A tryptophan near the start of the chain marked the binding site on the target, a GIY-YIG domain-containing protein from Bacteroidota. The site spanned strands, helices and loops, and the binder was a nanobody.

Target sequence: MYWVYILYSKKIDKFYIGSTSNIQNRVEFHNSDYNKIWSRRGKPWELVFSHTFDTNTEALKAEKHIKRQKSRTYISKLINEGWKYKLMPR

Starting nanobody: EVQLVESGGGLVQPGRSLTLSCAASGSTSSSYRMGWYRQAPGKQRELVAAIAGNYKDYADSVKGRFTISRDNAKNSIYLQMNSLRPEDTALYYCARHDLLVPDLAYWGQGTQVTVSS

The two are predicted to dock like this:
Amino acid sequence: MYWVYILYSKKIDKFYIGSTSNIQNRVEFHNSDYNKIWSRRGKPWELVFSHTFDTNTEALKAEKHIKRQKSRTYISKLINEGWKYKLMPR
Amino acid sequence: EVQLVESGGGLVQPGRSLTLSCAASGSTSSSYRMGWYRQAPGKQRELVAAIAGNYKDYADSVKGRFTISRDNAKNSIYLQMNSLRPEDTALYYCARHDLLVPDLAYWGQGTQVTVSS
Repeated sequence: MYWVYILYSKKIDKFYIGSTSNIQNRVEFHNSDYNKIWSRRGKPWELVFSHTFDTNTEALKAEKHIKRQKSRTYISKLINEGWKYKLMPR
Repeated sequence: EVQLVESGGGLVQPGRSLTLSCAASGSTSSSYRMGWYRQAPGKQRELVAAIAGNYKDYADSVKGRFTISRDNAKNSIYLQMNSLRPEDTALYYCARHDLLVPDLAYWGQGTQVTVSS
């Protein structure tokens, strides 16, 4: 089981988009002292969206698709409406 | 298991205000999305407002009139509804979606809001 997820930081008013096989571990990492990537600047992060896929390939495509939109309106739509078949990456 | 109880509905005149409450009880996850949904007779259920952590969003039809809020101490969310219109008449539901367990969501029984002259 693989996840695409979105985190929100009120501190920096930004979203983080990722994919993982273990969503709880990954959210804990982003908020931990072991986080050495750019998202450390936005701690604390809050999970605001998640969706599951059967394969890692599907989750990675979904992540790339969301990032490619570069759109807070698109992210808001995902959070409110969930993952729909029309949002499926090609 | 989580139980959701809505309250605060009623009959009001157009232009008036109501506050809806949704109290959650039972086991809780640290990561969830809650929201208010409404369903008018003969229509599909639609999202009104959602809250996840500090992130809030609203349906276009209610922006500027409705405000969602959360009180973590009371394990509750609220919907402040101002400038009510007849088209806001609906059964209002509270929902809580688990973000760590796929396809796990809880729904309340609903509270009726009726806006008429």

All structures and outcomes here were computed, and none was confirmed by experiment. Numbering runs sequentially along each chain, without an antibody scheme. Each mutant was made from and compared with the template, meaning the best design up to that point.

Mutant D57T, scored against the target, gave a predicted gain in affinity. In CDR2, Asp57 had touched and hydrogen-bonded to target Asn80. Threonine did the same and also reached target Ser76, so its branched, neutral side chain may have fitted this helix more closely. D57T entered the template.

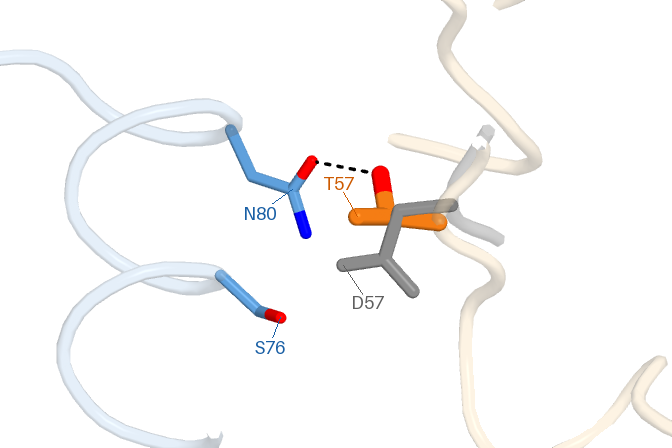
D57T beside target Ser76 and Asn80, with the old side chain gray, the new one orange and target residues blue. Throughout, dashed lines are the polar contacts of just the one model drawn; the discussion ignores those that don't recur across predictions.

With A52G and Y55G on the binder, modelled affinity fell far below the template's. In CDR2, Ala52 had rested on target Val48, while Tyr55 lay against target Tyr8, Phe15 and Ile79 and hydrogen-bonded to Ser76. The mutant could not be placed reliably. Glycines remove nonpolar surface and can loosen a loop, but the two replacements' effects were not separable.

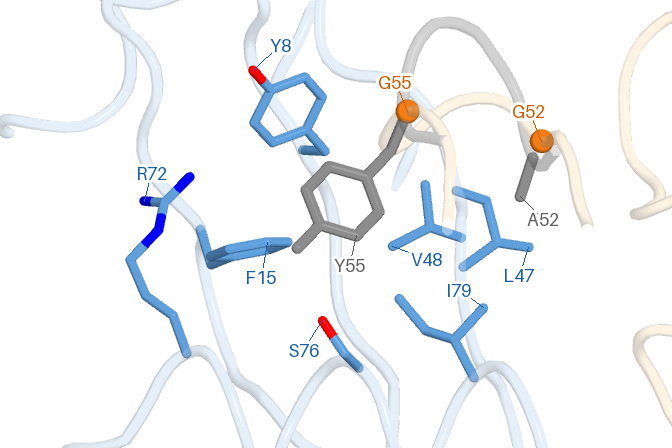
Y55G and A52G laid onto the earlier pose, near target Tyr8, Phe15, Val48 and Ile79.

Predicted binding by the A52V mutant resembled that of the template. Valine still met target Val48, although binder Arg33 no longer packed against target Ile79, nor binder Leu99 against target Phe49. The extra bulk brought no net benefit, and alanine stayed.

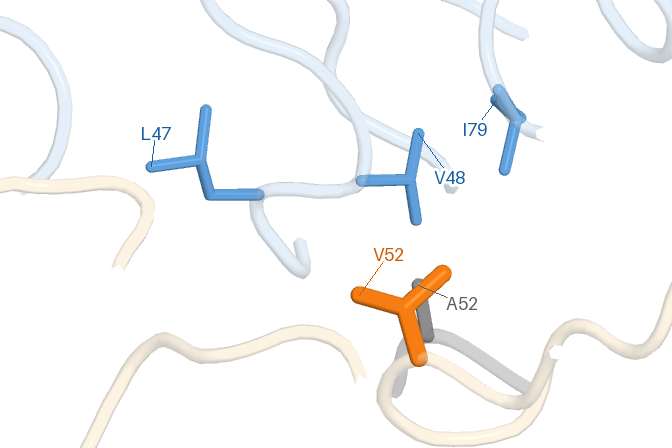
A52V with target Leu47, Val48 and Ile79.

Binding was evaluated for N54R with P102M, which together hurt it in the prediction. In CDR2, Arg54 exchanged the asparagine's side-chain hydrogen bond to target Glu46 for a salt bridge. In CDR3, Pro102 had touched target Met1, Trp3 and Thr52, whereas methionine reached only Thr52. That lost packing was a plausible cause, though neither replacement was tested alone. The pair was dropped.

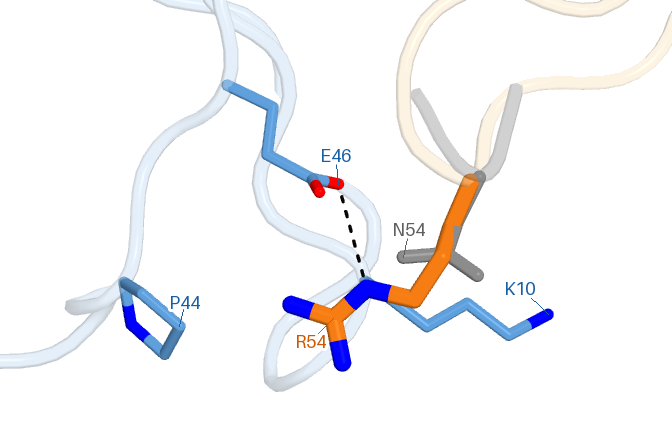
N54R with target Lys10, Pro44 and Glu46.

Mutant L99W behaved in the model as a severely compromised binder. Leu99 in CDR3 had nestled against target Leu47, Val48 and Phe49, with a backbone hydrogen bond to Ser50. Tryptophan gave no dependable pose, perhaps because its rigid double ring could not fit this strand as leucine did.

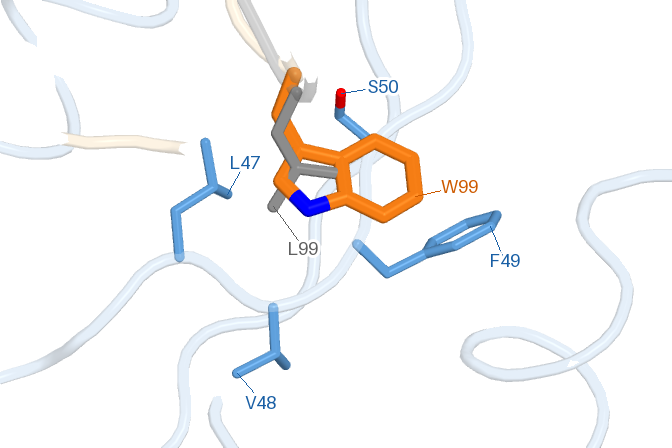
L99W along the target strand from Leu47 to Ser50.

For the mutant carrying G53A and L99D, binding was expected to be far weaker than the template's. Gly53 in CDR2 had only grazed target Glu46, while Leu99 covered a hydrophobic stretch of strand. The new binding arrangement was uncertain. Burying a carboxylate there would probably be costly, but alanine might also have strained CDR2.

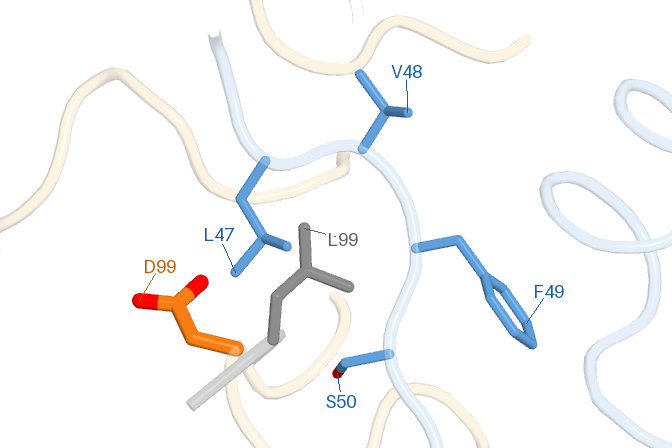
L99D laid onto the earlier pose, beside target Leu47, Val48, Phe49 and Ser50.

Y55N with L100T, scored against the target, showed a large predicted loss in affinity. The replacements removed the ring facing the target's aromatic patch and shortened a CDR3 side chain that had touched target Leu47. No trustworthy complex emerged, and reduced hydrophobic contact at either position could have contributed.

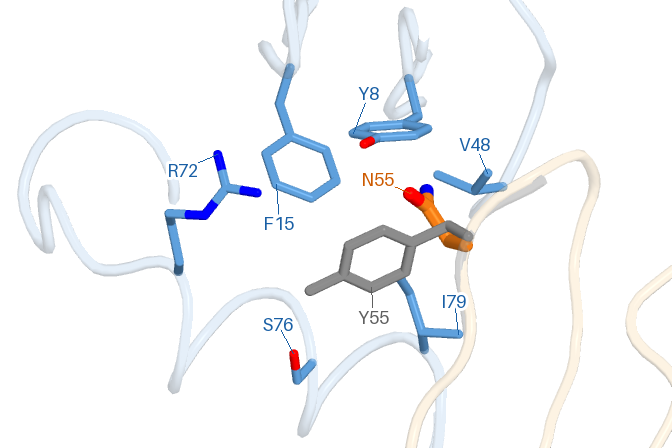
Y55N laid onto the earlier pose, near target Tyr8, Phe15, Ser76 and Ile79.

With L100F and P102S on the binder, computed affinity decreased sharply relative to the template. Leu100 had adjoined target Leu47, and Pro102 had covered the surface around target Trp3, but the mutant's contacts could not be assigned. Serine lacks proline's nonpolar ring and backbone restraint, which may have mattered, although the bulkier phenylalanine could not be excluded.

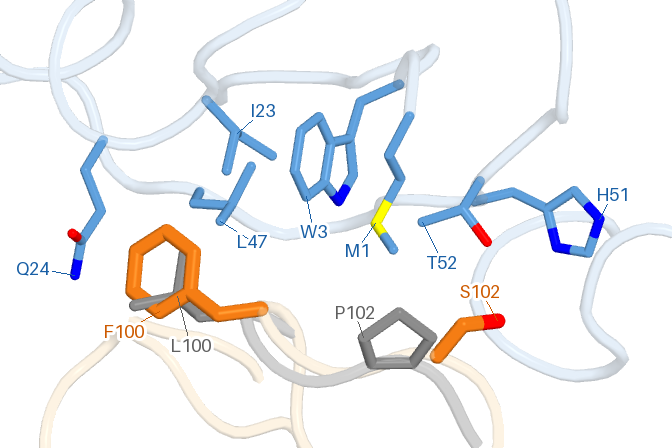
L100F and P102S with target Met1, Trp3, Leu47 and Thr52.

Modelled binding by the N54Y mutant was much like the template's. Tyrosine preserved the contacts with target Lys10 and Glu46, including the backbone hydrogen bond to the latter. The side-chain hydrogen bond disappeared, suggesting that it was dispensable. The replacement was not kept.

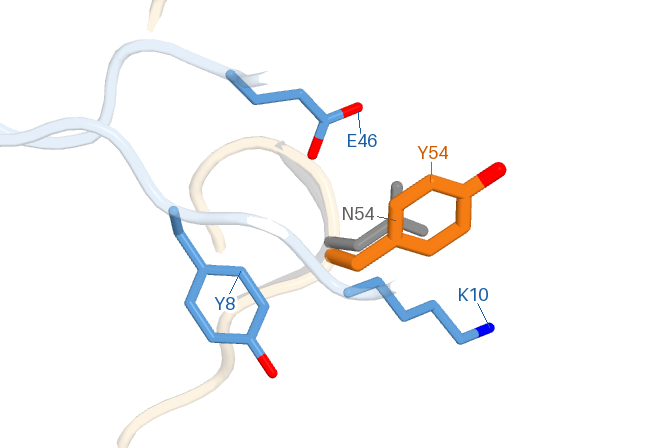
N54Y with target Tyr8, Lys10 and Glu46.

Binding was evaluated for Y55T, which was predicted to hurt it badly. This single replacement left the nanobody without a credible placement. Threonine retained a hydroxyl but presumably could neither cover target Tyr8, Phe15 and Ile79 nor reach Ser76, consistent with the earlier glycine and asparagine mutants.

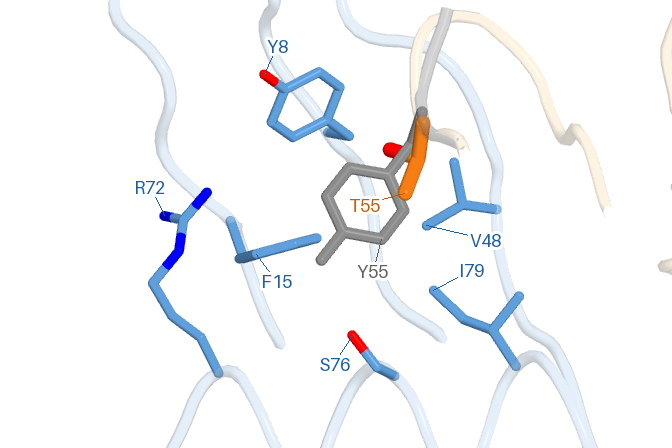
Y55T laid onto the earlier pose, near target Tyr8, Phe15, Ser76 and Ile79.

Mutant L100Y behaved in the model as a binder equivalent to the template. Tyr100 still touched target Leu47, extended to Ile23 and Gln24, and made a backbone hydrogen bond to target Trp3. Binder Pro102 also gained contact with target Ser50. The contacts did not explain the lack of improvement, and leucine remained.

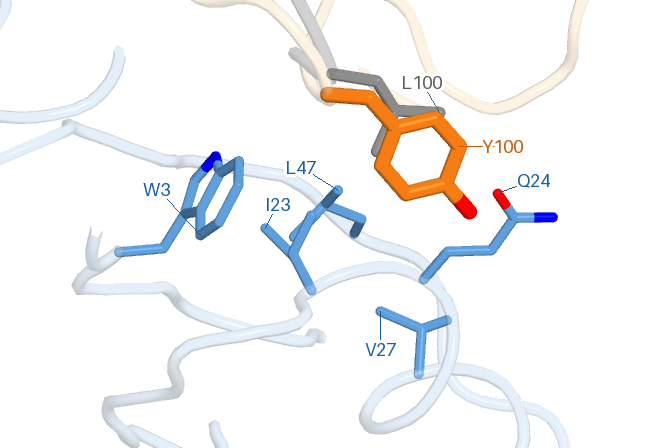
L100Y with target Trp3, Ile23, Gln24 and Leu47.

For the mutant combining R33N and N54R, binding was expected to be stronger than the template's. In CDR1, Arg33 had leaned on target Ile79 and hydrogen-bonded to its backbone, whereas Asn33 bonded to the backbone of target Val48. Arg54 formed a salt bridge with target Glu46 and kept the backbone hydrogen bond. A short amide may have suited the strand and a positive charge the glutamate, but the credit could not be divided. Both joined the template.

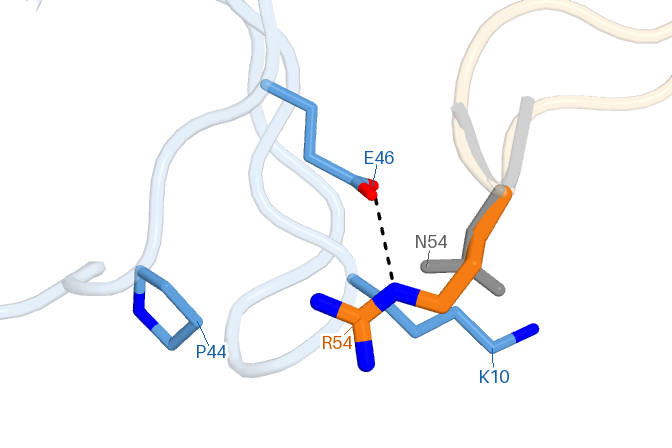
N54R beside target Lys10, Pro44 and Glu46.

Mutant A52Y, scored against the target, suffered a large loss in computed affinity. Alanine had sat against target Val48, and tyrosine yielded no reliable pose. Since valine had been tolerated earlier, the space probably admitted a small side chain but not an aromatic ring.

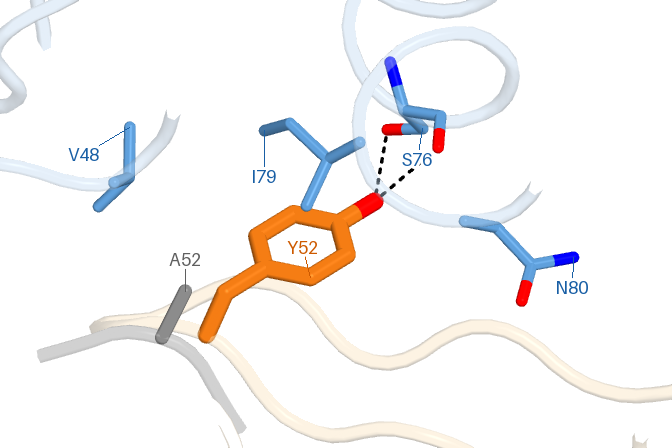
A52Y with target Val48, Ser76, Ile79 and Asn80.

With R54I on the binder, predicted affinity decreased relative to the template. Isoleucine retained the contact with target Lys10 and the backbone bond to Glu46, and it added contact with target Tyr8, but the salt bridge was gone. Charge pairing therefore seemed useful in this template, and arginine stayed.

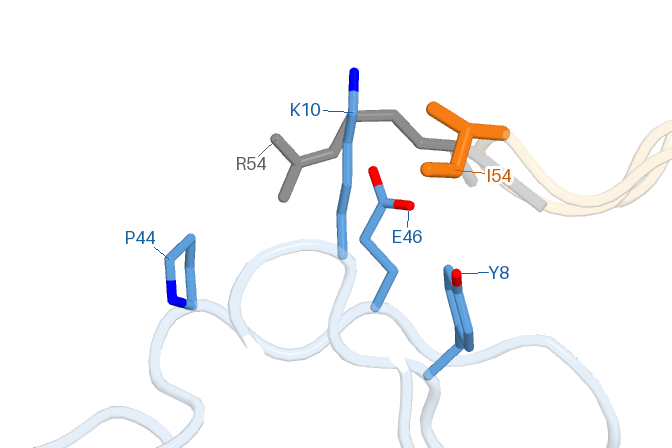
R54I with target Tyr8, Lys10 and Glu46.

Modelled binding by the N33Y mutant trailed far behind the template's. Asn33 had hydrogen-bonded to the backbone of target Val48, while the tyrosine mutant had no well-defined placement. The long but flexible arginine had fitted here, so the ring's shape was a likelier problem than length alone.

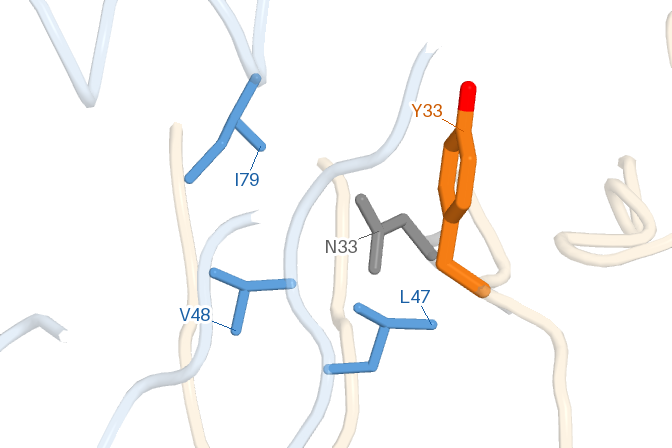
N33Y with target Leu47, Val48 and Ile79.

Binding was evaluated for A105Y, which helped it in the prediction. Ala105 in CDR3 had made no consistent contact, whereas tyrosine lay against target Lys86 and Leu87. Binder Asp103 gained a salt bridge to Lys86, and the framework's Tyr37 and Trp107 met target Met88 and Leu87, respectively. The ring apparently helped draw this target loop into the interface. A105Y was carried forward.

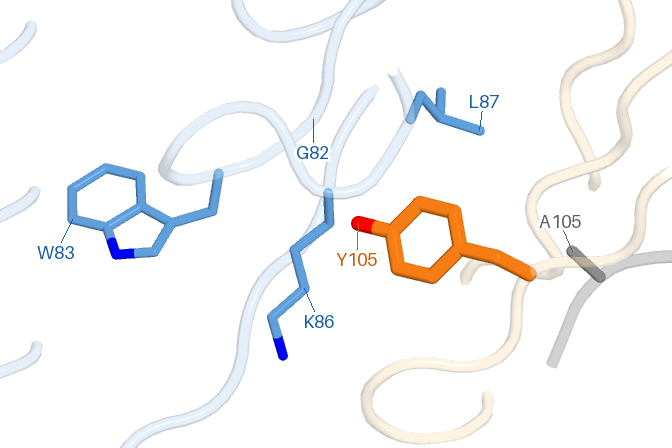
A105Y with target Gly82, Trp83, Lys86 and Leu87.

The mutant with L99Y and D103Q behaved in the model as a much poorer binder. Tyr99 kept leucine's contacts, pressed against target Ser50 and hydrogen-bonded to the backbone of target Leu47. Gln103 gave up the salt bridge with target Lys86 for hydrogen bonds to target His51 and the Thr52 backbone. Binder Asn33 gained a bond to the backbone of target Ile79, but Pro102 lost target Trp3 and Thr52. The new polar contacts seemingly did not repay these losses, and neither replacement could be blamed alone.

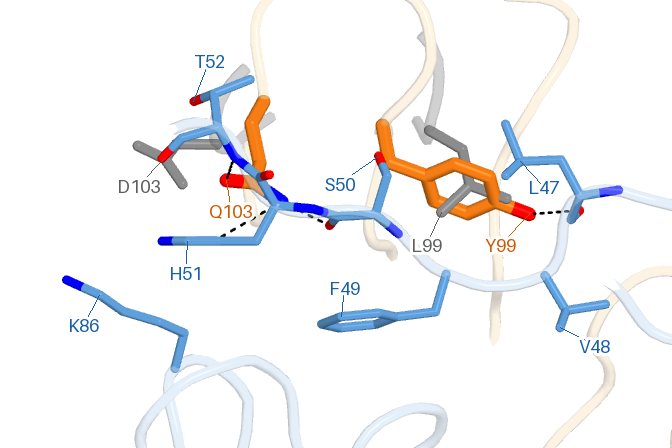
L99Y and D103Q with target Leu47 through Thr52 and Lys86.

The best design overall carried R33N, N54R, D57T and A105Y. It was predicted to bind far better than the start, with a confidently modelled interface.

Final nanobody: EVQLVESGGGLVQPGRSLTLSCAASGSTSSSYNMGWYRQAPGKQRELVAAIAGRYKTYADSVKGRFTISRDNAKNSIYLQMNSLRPEDTALYYCARHDLLVPDLYYWGQGTQVTVSS

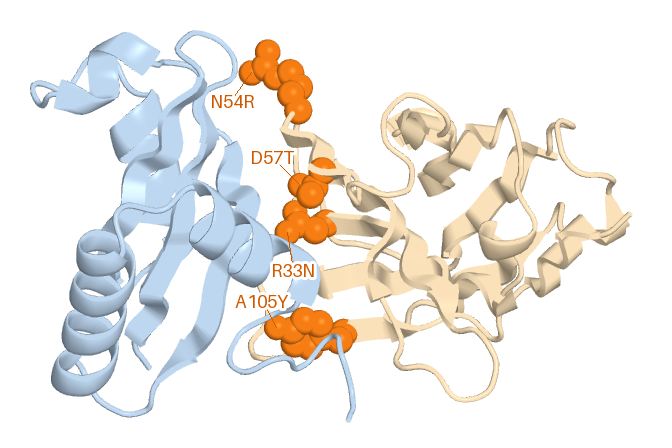
The final complex, with the target pale blue, the binder pale orange and side chains that differ from the start as orange spheres.

The predictions favored a binder anchored by Tyr55 against target Tyr8, Phe15 and Ile79, and by Leu99 along the strand from target Leu47 to Ser50. Around these they favored a small residue at binder position 52, threonine at 57 beside the helix and tyrosine at 105 against the target's C-terminal loop. They also favored the combination of Asn33 facing the strand backbone and Arg54 facing target Glu46. Pro102 and Asp103 appeared worth keeping, although each was replaced only alongside another residue, while position 100 accepted leucine or tyrosine. The changes to avoid were short side chains at 55, aromatic rings at 33, 52 or 99, and probably an acid at 99.